# Reading a nanobody's interface with a YciI family protein, edit by edit

One aspartate, at the end of a helix, stands out on this target: three binder side chains reach for its negative charge or its backbone. The target is a YciI family protein from Actinomycetota, and the sequence shown may be one domain of it. The binder is a nanobody.

Target sequence: MQYVMFMIPSVYGSADADEMPSPEMVDAMMTYNQELADAGVLESLNGLHPPTAGVQVRFGADGSSVSEMESAGAVGGYWILNVSSHEAAVEWARRCPALPGDVLELRQIQQMDDFPEDVQDVVAGYDL

Starting binder sequence: QVQLQESGGGLVQAGGSLRLSCAASGSTEGIYSMGWYRQAPGKQRELVAHSYSDGSLKYADSVKGRFTISRDNAKNTVYLQMNSLKPEDTAVYYCNALDRKSPFNQRAYWGQGTQVTVSS

Predicted structure:
């Protein structure tokens, strides 16, 4: 089973949304990331630039518009995890050295066999 | 992107030896570790051994003293020498490479696996 684990940092709701993490925080997170990798659980992870560097494209009946995004509640990075169960994904999330107020959001990633055969047949015609 | 090609699996009697190899190709400059995992039927994939670019090594407790990981840096190739094999070592062995482009950009690459079967 694959999960995406989104990091939603509490700092994005504060004046320090652009501040870089301390060496101590980096070390703690790198230790956690190494534990995931050693367990064979880590497929990938990516940190993102702060939401102040981000934009939203919104679609309406008359086309699209581009705007700045709200920093509070924005995603700061994510992991893709390979785990045996939902409970295993939750246990790994609990071990993250997140700060008070941070949120980790776990979402299961769809696989081909989650779809009806007629949908699978359409996809089989593409080399992606 | 990184491609991993394993070889050296097969059938061996208990007490015997095998040597696995894995060659990495493609964009290999960010790879900081290469190693081996294994998965037996009905079990989760488990670490066997890692070799890091700083020369440090890591082994699962179940294989210490019997398995030796080594590396040919010029060929981006990692080897697993498996001695004193037991039926419990029967599994598909997967090569793994860990690529780190930044502190918060990492990706695991996996080979297709090679079967190791140890008969009693």
């Amino acid at each position: 089973m694959q999960y995406v684990m989104f990091m939603i940092p509490s700092v994005y709701g504060s004046a320090d949304a652009d501040e870089m993490p301390s060496p101590e925080m980096v070390d703690a997170m790198m230790t956690y990331n190494q534990e995931l990798a050693d367990a064979g659980v880590l497929e990938s992870l990516n940190g993102l630039h702060p939401p102040t560097a981000g934009v939203q494209v919104r679609f309406g009946a008359d086309g699209s518009s581009v705007s700045e995004m709200e920093s509070a509640g924005a995603v700061g990075g994510y992991w893709i995890l390979n785990v045996s169960s939902h409970e295993a994904a939750v246990e790994w999330a609990r071990r993250c050295p997140a700060l008070p107020g941070d949120v980790l959001e776990l979402r299961q990633i769809q696989q081909m066999d989650d779809f009806p055969e007629d949908v699978q047949d359409v996809v089989a015609g593409y080399d992606l | 992107q990184v491609q991993l090609q394993e070889s050296g699996g097969g059938l061996v009697q208990a007490g015997g030896s095998l040597r696995l190899s894995c060659a990495a190709s493609g964009s290999t400059e960010g790879i900081y570790s290469m190693g081996w995992y294994r998965q037996a039927p009905g079990k989760q994939r488990e670490l066997v051994a890692h070799s890091y670019s700083d020369g440090s090594l890591k082994y699962a407790d179940s294989v210490k003293g019997r398995f030796t990981i080594s590396r040919d840096n010029a060929k981006n190739t990692v080897y697993l020498q498996m001695n004193s094999l037991k039926p419990e070592d029967t599994a598909v062995y997967y090569c793994n490479a860990l690529d780190r482009k930044s502190p918060f950009n990492q990706r695991a690459y996996w080979g297709q696996g090679t079967q190791v079967t140890v008969s009693s």

Numbering runs sequentially along each chain. Every effect reported here rests on an interface score from a structure prediction model, and the structures are computed too; nothing was measured.

That aspartate is the target's D38. In the starting model, the binder's K58 forms a salt bridge with it, Y52 hydrogen-bonds to it, and Y37 hydrogen-bonds to its backbone. Nearby, the binder's long CDR3 loop runs along the target's strand E43 to G47 and reaches the greasy helix residues V26, M29 and M30. Each variant below changes two residues of the running best, which at first is the starting design.

## 1. N105→S and A108→D

Both positions are in CDR3. N105 hydrogen-bonds to the target's N46. A108 packs against the target's E43 and pairs with it backbone to backbone. Do these edits leave the predicted affinity intact?

Result: No, predicted affinity drops, and the running best stays as it was. The model no longer places either new residue with confidence. A likely factor is charge, since D108 would put a negative side chain beside the target's E43.

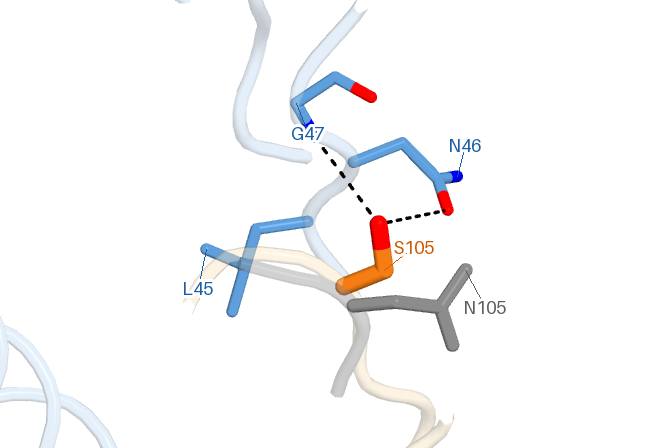
Figure 1. N105→S near the target's L45, N46 and G47, with the old side chain gray, the new one orange and the target blue. These views use one predicted model apiece and draw its polar contacts as dashes; the discussion ignores those that don't recur across predictions.

## 2. F104→L and A108→Q

F104 packs on the target's V26 and M29, while its backbone hydrogen-bonds to G47. A108 is still the small residue against E43. Does this pair disrupt the predicted association?

Result: Yes, the association is badly disrupted in the prediction, so neither edit is kept. No trustworthy placement emerges for L104 or Q108. Leucine is greasy but not aromatic, and glutamine is much bulkier than alanine; either change could contribute.

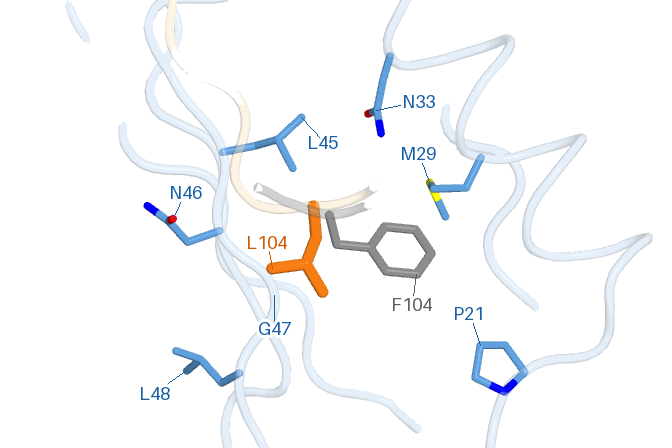
Figure 2. F104→L, laid onto the earlier design's pose, with the target's P21, M29, N33, L45, N46, G47 and L48.

## 3. N105→R and R107→K

N105 hydrogen-bonds to the target's N46, and R107 packs on S44. One edit adds a positive charge; the other swaps one positive residue for another. Do they make this a weaker binder?

Result: No, a stronger one is predicted, and both edits carry forward. R105 only grazes L45 and N46, giving up the hydrogen bond, while K107 still packs on S44. The added positive charge may suit a strand that includes the acidic E43, though no salt bridge appears.

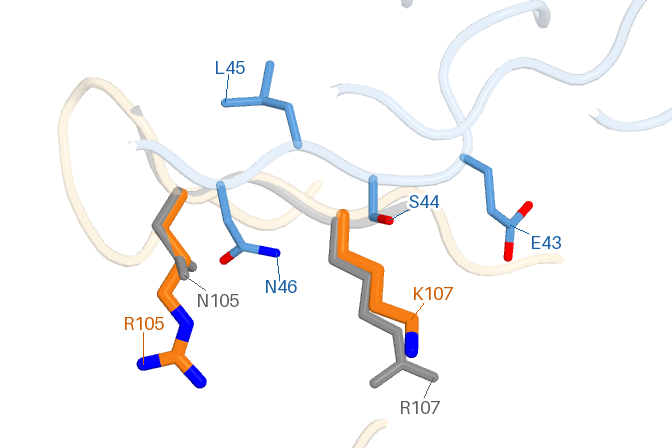
Figure 3. N105→R and R107→K beside the target's E43, S44, L45 and N46.

## 4. R105→Y and Q106→Y

R105 lightly touches the target's L45 and N46. Its neighbor Q106 packs on L45 and forms a backbone-to-backbone hydrogen bond with it. With two tyrosines here, would the binder be expected to hold the target more firmly?

Result: No, far less firmly by prediction, and the running best is unchanged. Neither tyrosine settles into a reliable position. Two bulky aromatic rings side by side may be hard to fit along this strand.

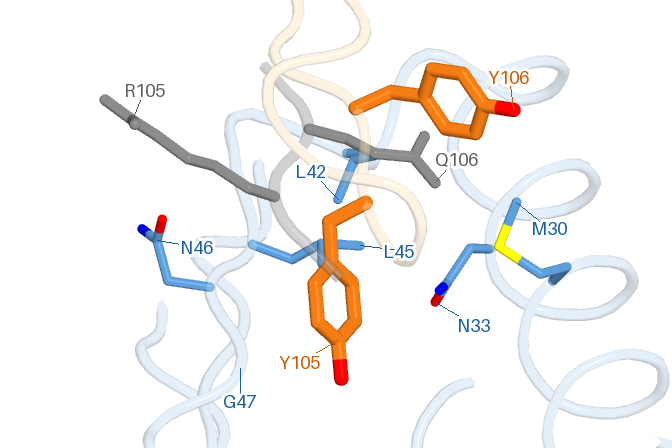
Figure 4. R105→Y and Q106→Y, laid onto the earlier design's pose, with the target's M30, N33, L42, L45, N46 and G47.

## 5. E29→G and D99→E

E29 lies in CDR1 and D99 in CDR3. Neither has a steady contact with the target. Say what the two edits do to the predicted interaction.

Result: They tighten it, and both are carried forward. G29 and E99 make no steady target contact either, so the contacts don't explain the gain.

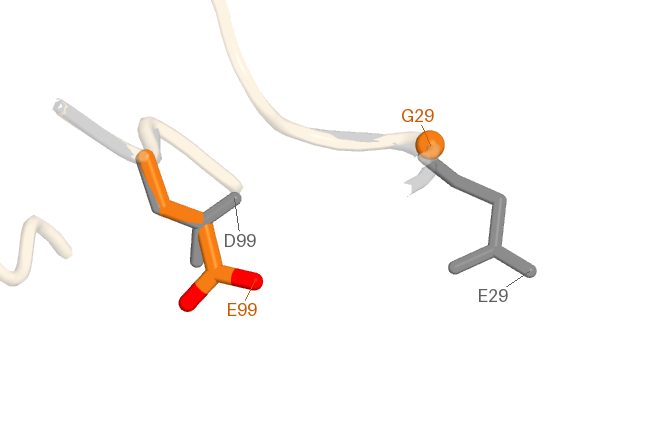
Figure 5. E29→G and D99→E, with no target residue close enough to be drawn.

## 6. Y52→Q and L98→Q

In the running best, Y52 in CDR2 hydrogen-bonds to the target's D38, and L98 in CDR3 packs on A37. Both become glutamine, which is polar and uncharged. What is the expected binding outcome?

Result: Probably improved binding, so both edits join the running best. The new residues themselves do little: Q52 skims Q34, and Q98 skims A37. Elsewhere, the binder's H50 now hydrogen-bonds to D38, and Q106 also packs on L42. Those gains may outweigh the direct losses.

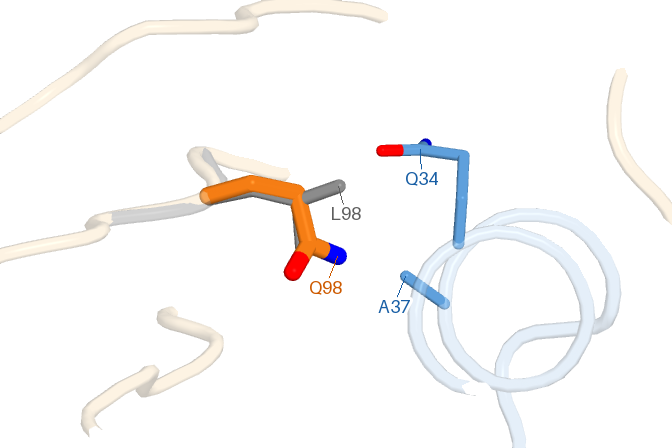
Figure 6. L98→Q near the target's Q34 and A37.

## 7. P103→I and R105→G

P103 packs on the target's V26 and M30, and R105 has its light contact with L45 and N46. Do these edits leave the predicted affinity intact?

Result: No, it drops, and neither edit is adopted. I103 has a looser hold on V26 and M30, while G105 keeps a slight touch on L45 and N46. Q52 gains a hydrogen bond to Q34, but Y32 loses its own to that residue, and Y37 no longer packs on D38. The weaker greasy contact at 103 is one plausible cause.

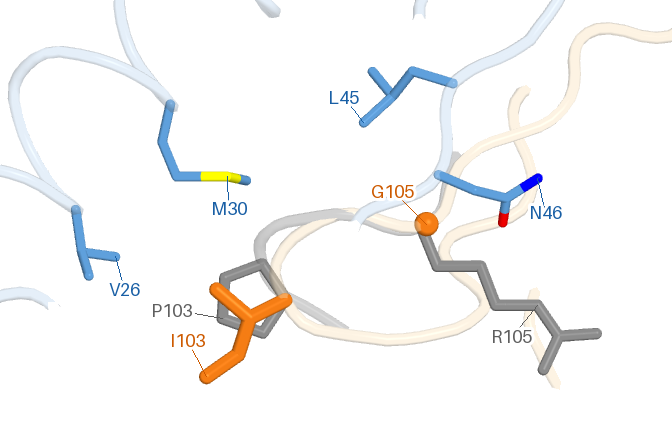
Figure 7. P103→I and R105→G near the target's V26, M30, L45 and N46.

## 8. F104→M and R105→N

F104 packs on the target's V26 and M29 and has its backbone bond to G47; R105 grazes L45 and N46. Does the pair disrupt the predicted association?

Result: Yes, severely, and the running best stands. M104 keeps the backbone bond but not the packing. N105 hydrogen-bonds to N46, and W110 stops packing on G40. Losing the aromatic ring's greasy contact probably costs more than the new polar bond returns.

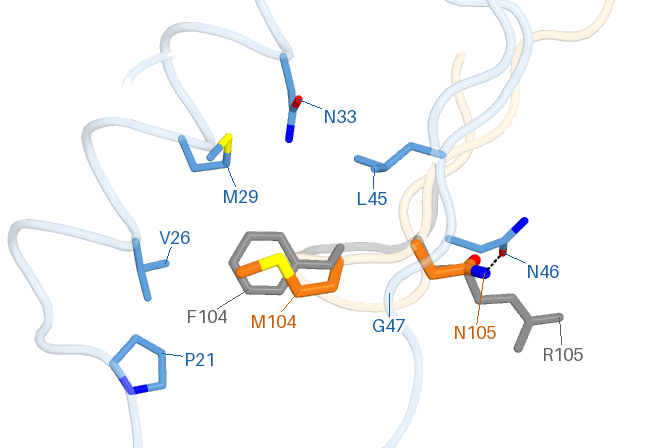
Figure 8. F104→M and R105→N with the target's P21, V26, M29, N33, L45, N46 and G47.

## 9. Q98→L and R105→I

Q98 lies lightly against the target's A37, and R105 against L45 and N46. Both polar residues turn greasy, with 98 returning to its starting leucine. Is a weaker binder predicted?

Result: Yes, a much weaker one, and the edits are dropped. The model cannot place L98 or I105 convincingly. Losing the positive charge at 105 may matter, but the two effects are not separated.

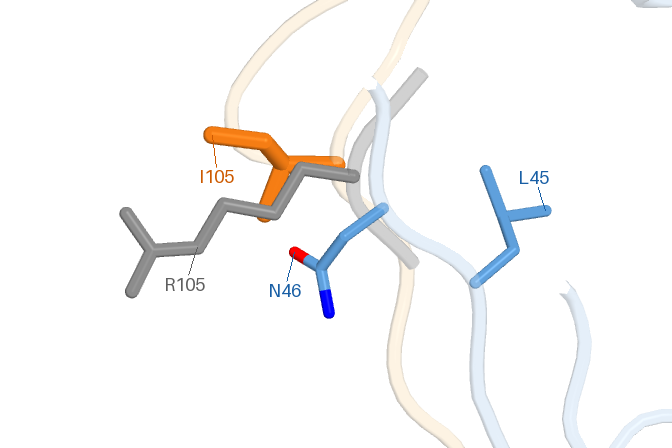
Figure 9. R105→I near the target's L45 and N46.

## 10. F104→D and Q106→R

F104 packs on the target's V26 and M29, with its backbone bonded to G47. Q106 packs on L42 and L45, with its backbone bonded to L45. Had both become charged, would the predicted hold be firmer?

Result: No, far less firm, and the running best remains. Neither residue has a dependable modelled position. A charged aspartate is a poor match for the greasy V26 and M29.

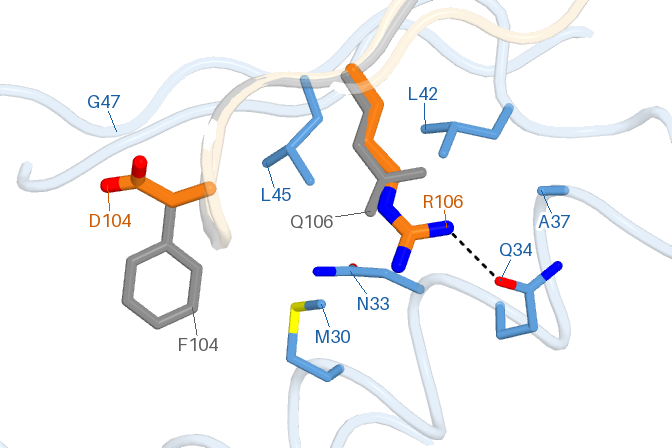
Figure 10. F104→D and Q106→R with the target's M30, N33, Q34, A37, L42, L45 and G47.

## 11. F104→M and A108→P

F104 again supplies the ring against V26 and M29, and A108 the backbone pairing with E43. Say what this pair does to the predicted interaction.

Result: It loosens it greatly, and neither edit is kept. Both new residues lack a confident placement. Proline's backbone is less able to hydrogen-bond, which may harm the pairing with E43, while methionine removes the ring.

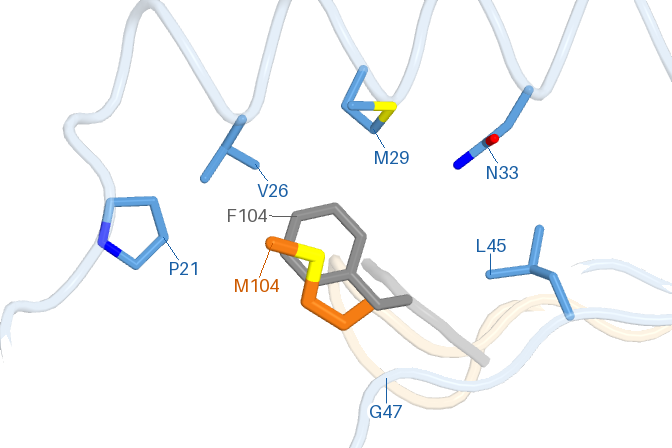
Figure 11. F104→M with the target's P21, V26, M29, N33, L45 and G47.

## 12. F104→H and R105→W

The phenylalanine on V26 and M29 becomes a more polar ring, and the arginine grazing L45 and N46 becomes a large aromatic. What is the expected outcome?

Result: Probably much diminished binding; the running best is untouched. H104 keeps the backbone bond to G47 and packs there, but leaves V26 and M29. W105 hydrogen-bonds to N46, and R100 to Q34. Histidine's polarity likely suits the greasy patch less well.

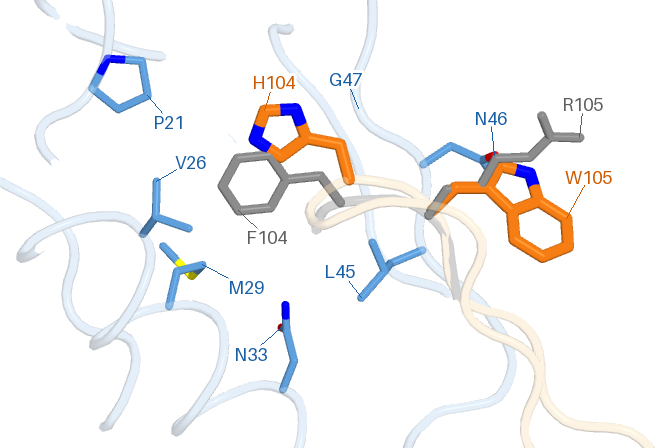
Figure 12. F104→H and R105→W with the target's P21, V26, M29, N33, L45, N46 and G47.

## 13. F104→Y and K107→I

Tyrosine keeps the ring of F104 and adds a hydroxyl. K107, which packs on the target's S44, gives way to a greasy, uncharged residue. Is the predicted affinity left intact?

Result: No, it drops, and neither edit carries forward. Y104 retains the packing on V26 and M29 and the backbone bond to G47. I107 merely brushes E43 and S44. The lost positive charge near E43 is a reasonable suspect, though the hydroxyl could also contribute.

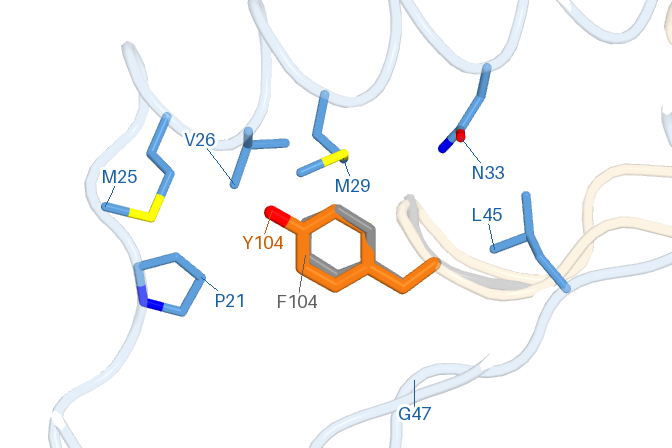
Figure 13. F104→Y with the target's P21, M25, V26, M29, N33, L45 and G47.

## 14. Q52→N and Q98→W

Q52 lightly touches the target's Q34, and Q98 its A37. One side chain shortens; the other becomes a large aromatic. Does this disrupt the predicted association?

Result: Yes, heavily, and the running best holds. N52 has no steady contact. W98 packs on A37 and L42, and F104 adds M30, yet Y32 loses its bond to Q34, and Y37 loses both its bond to D38's backbone and its packing on D38. The extra greasy contact apparently doesn't repay those polar losses.

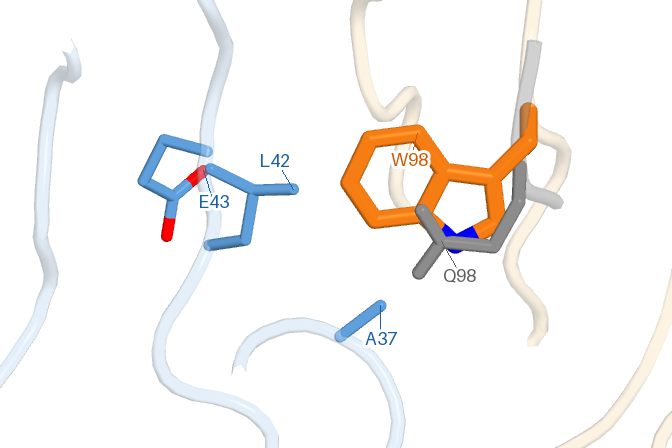
Figure 14. Q98→W near the target's A37, L42 and E43.

## 15. P103→L and Q106→V

P103 packs on the target's V26 and M30. Q106 packs on L42 and L45 and has its backbone bond to L45. Do two greasy, branched replacements make a weaker binder?

Result: Yes, a far weaker one is predicted, and both are set aside. Neither residue is placed reliably, so the contacts offer no clear reason.

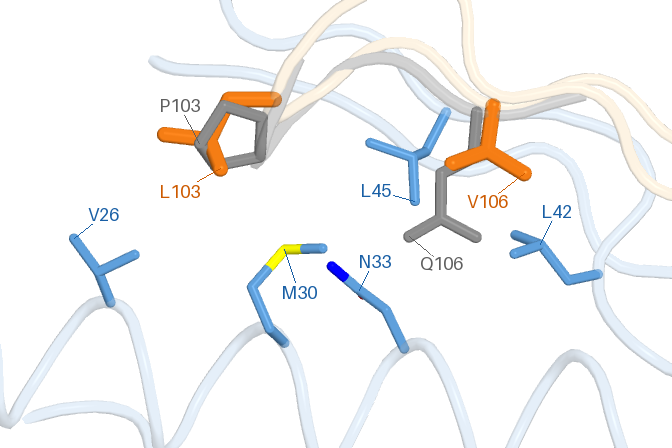
Figure 15. P103→L and Q106→V with the target's V26, M30, N33, L42 and L45.

## 16. F104→S and R105→L

F104 packs on the target's V26 and M29 and bonds through its backbone to G47; R105 grazes L45 and N46. With a small polar residue and a greasy one instead, would the binder be expected to hold more firmly?

Result: No, far less firmly, and the running best is unchanged. S104 keeps only the backbone bond, L105 still grazes L45 and N46, and Q106 no longer packs on L42. Serine is too small and polar to replace the ring's greasy contact, the likeliest loss.

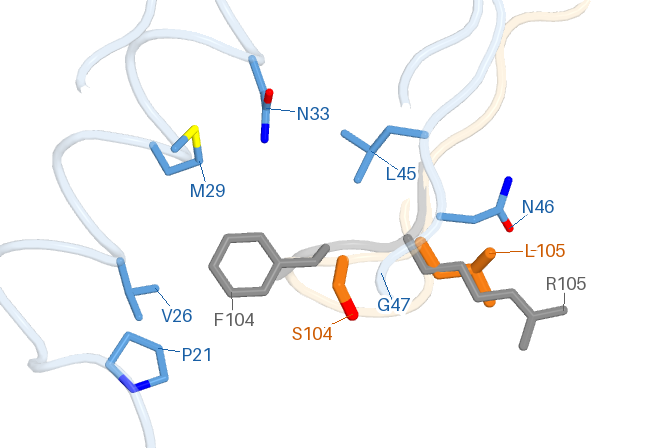
Figure 16. F104→S and R105→L with the target's P21, V26, M29, N33, L45, N46 and G47.

## The overall best

The best design is the one reached with Y52→Q and L98→Q. It also carries N105→R, R107→K, E29→G and D99→E, and is predicted to be far better than the start, with moderate confidence in its modelled interface.

Final binder sequence: QVQLQESGGGLVQAGGSLRLSCAASGSTGGIYSMGWYRQAPGKQRELVAHSQSDGSLKYADSVKGRFTISRDNAKNTVYLQMNSLKPEDTAVYYCNAQERKSPFRQKAYWGQGTQVTVSS

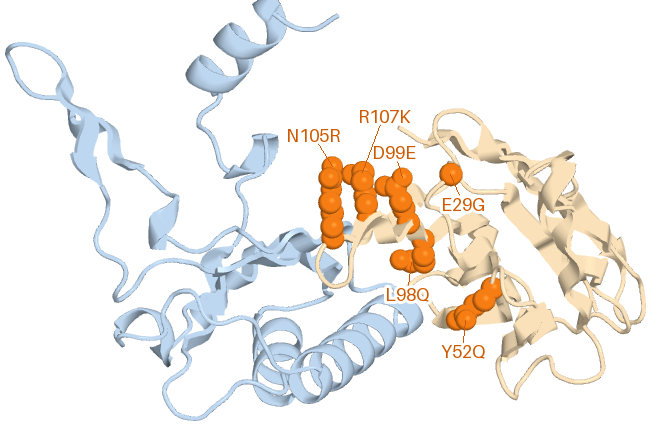
Figure 17. The whole final complex, target pale blue and binder pale orange, with side chains that differ from the start as orange spheres.

## What this target wants from a binder

The predictions favor an aromatic, greasy side chain at 104, against the target's V26 and M29. Every replacement of F104 lost; tyrosine, the closest match, avoided the largest drops. Keeping the backbone bond to G47 was not enough. Each replacement had a partner edit, so the size of its own effect is uncertain.

Beside it, proline at 103 and glutamine at 106 look worth keeping, as does a small residue at 108, where aspartate, glutamine and proline all lost. Positive charge is favored at 105 and 107, near the target's strand, although arginine and lysine arrived together. At 98, glutamine fared better than leucine or tryptophan, again always in company.

Around D38, the final model relies on K58's salt bridge, H50's hydrogen bond and Y37's bond to the backbone. These three were never edited, so their importance is inferred from contacts alone. The gains from G29 and E99 remain unexplained.

What to avoid, on these predictions, is charge or small polar groups against V26 and M29, bulk or negative charge beside E43, and trading R105 for a single new hydrogen bond to N46.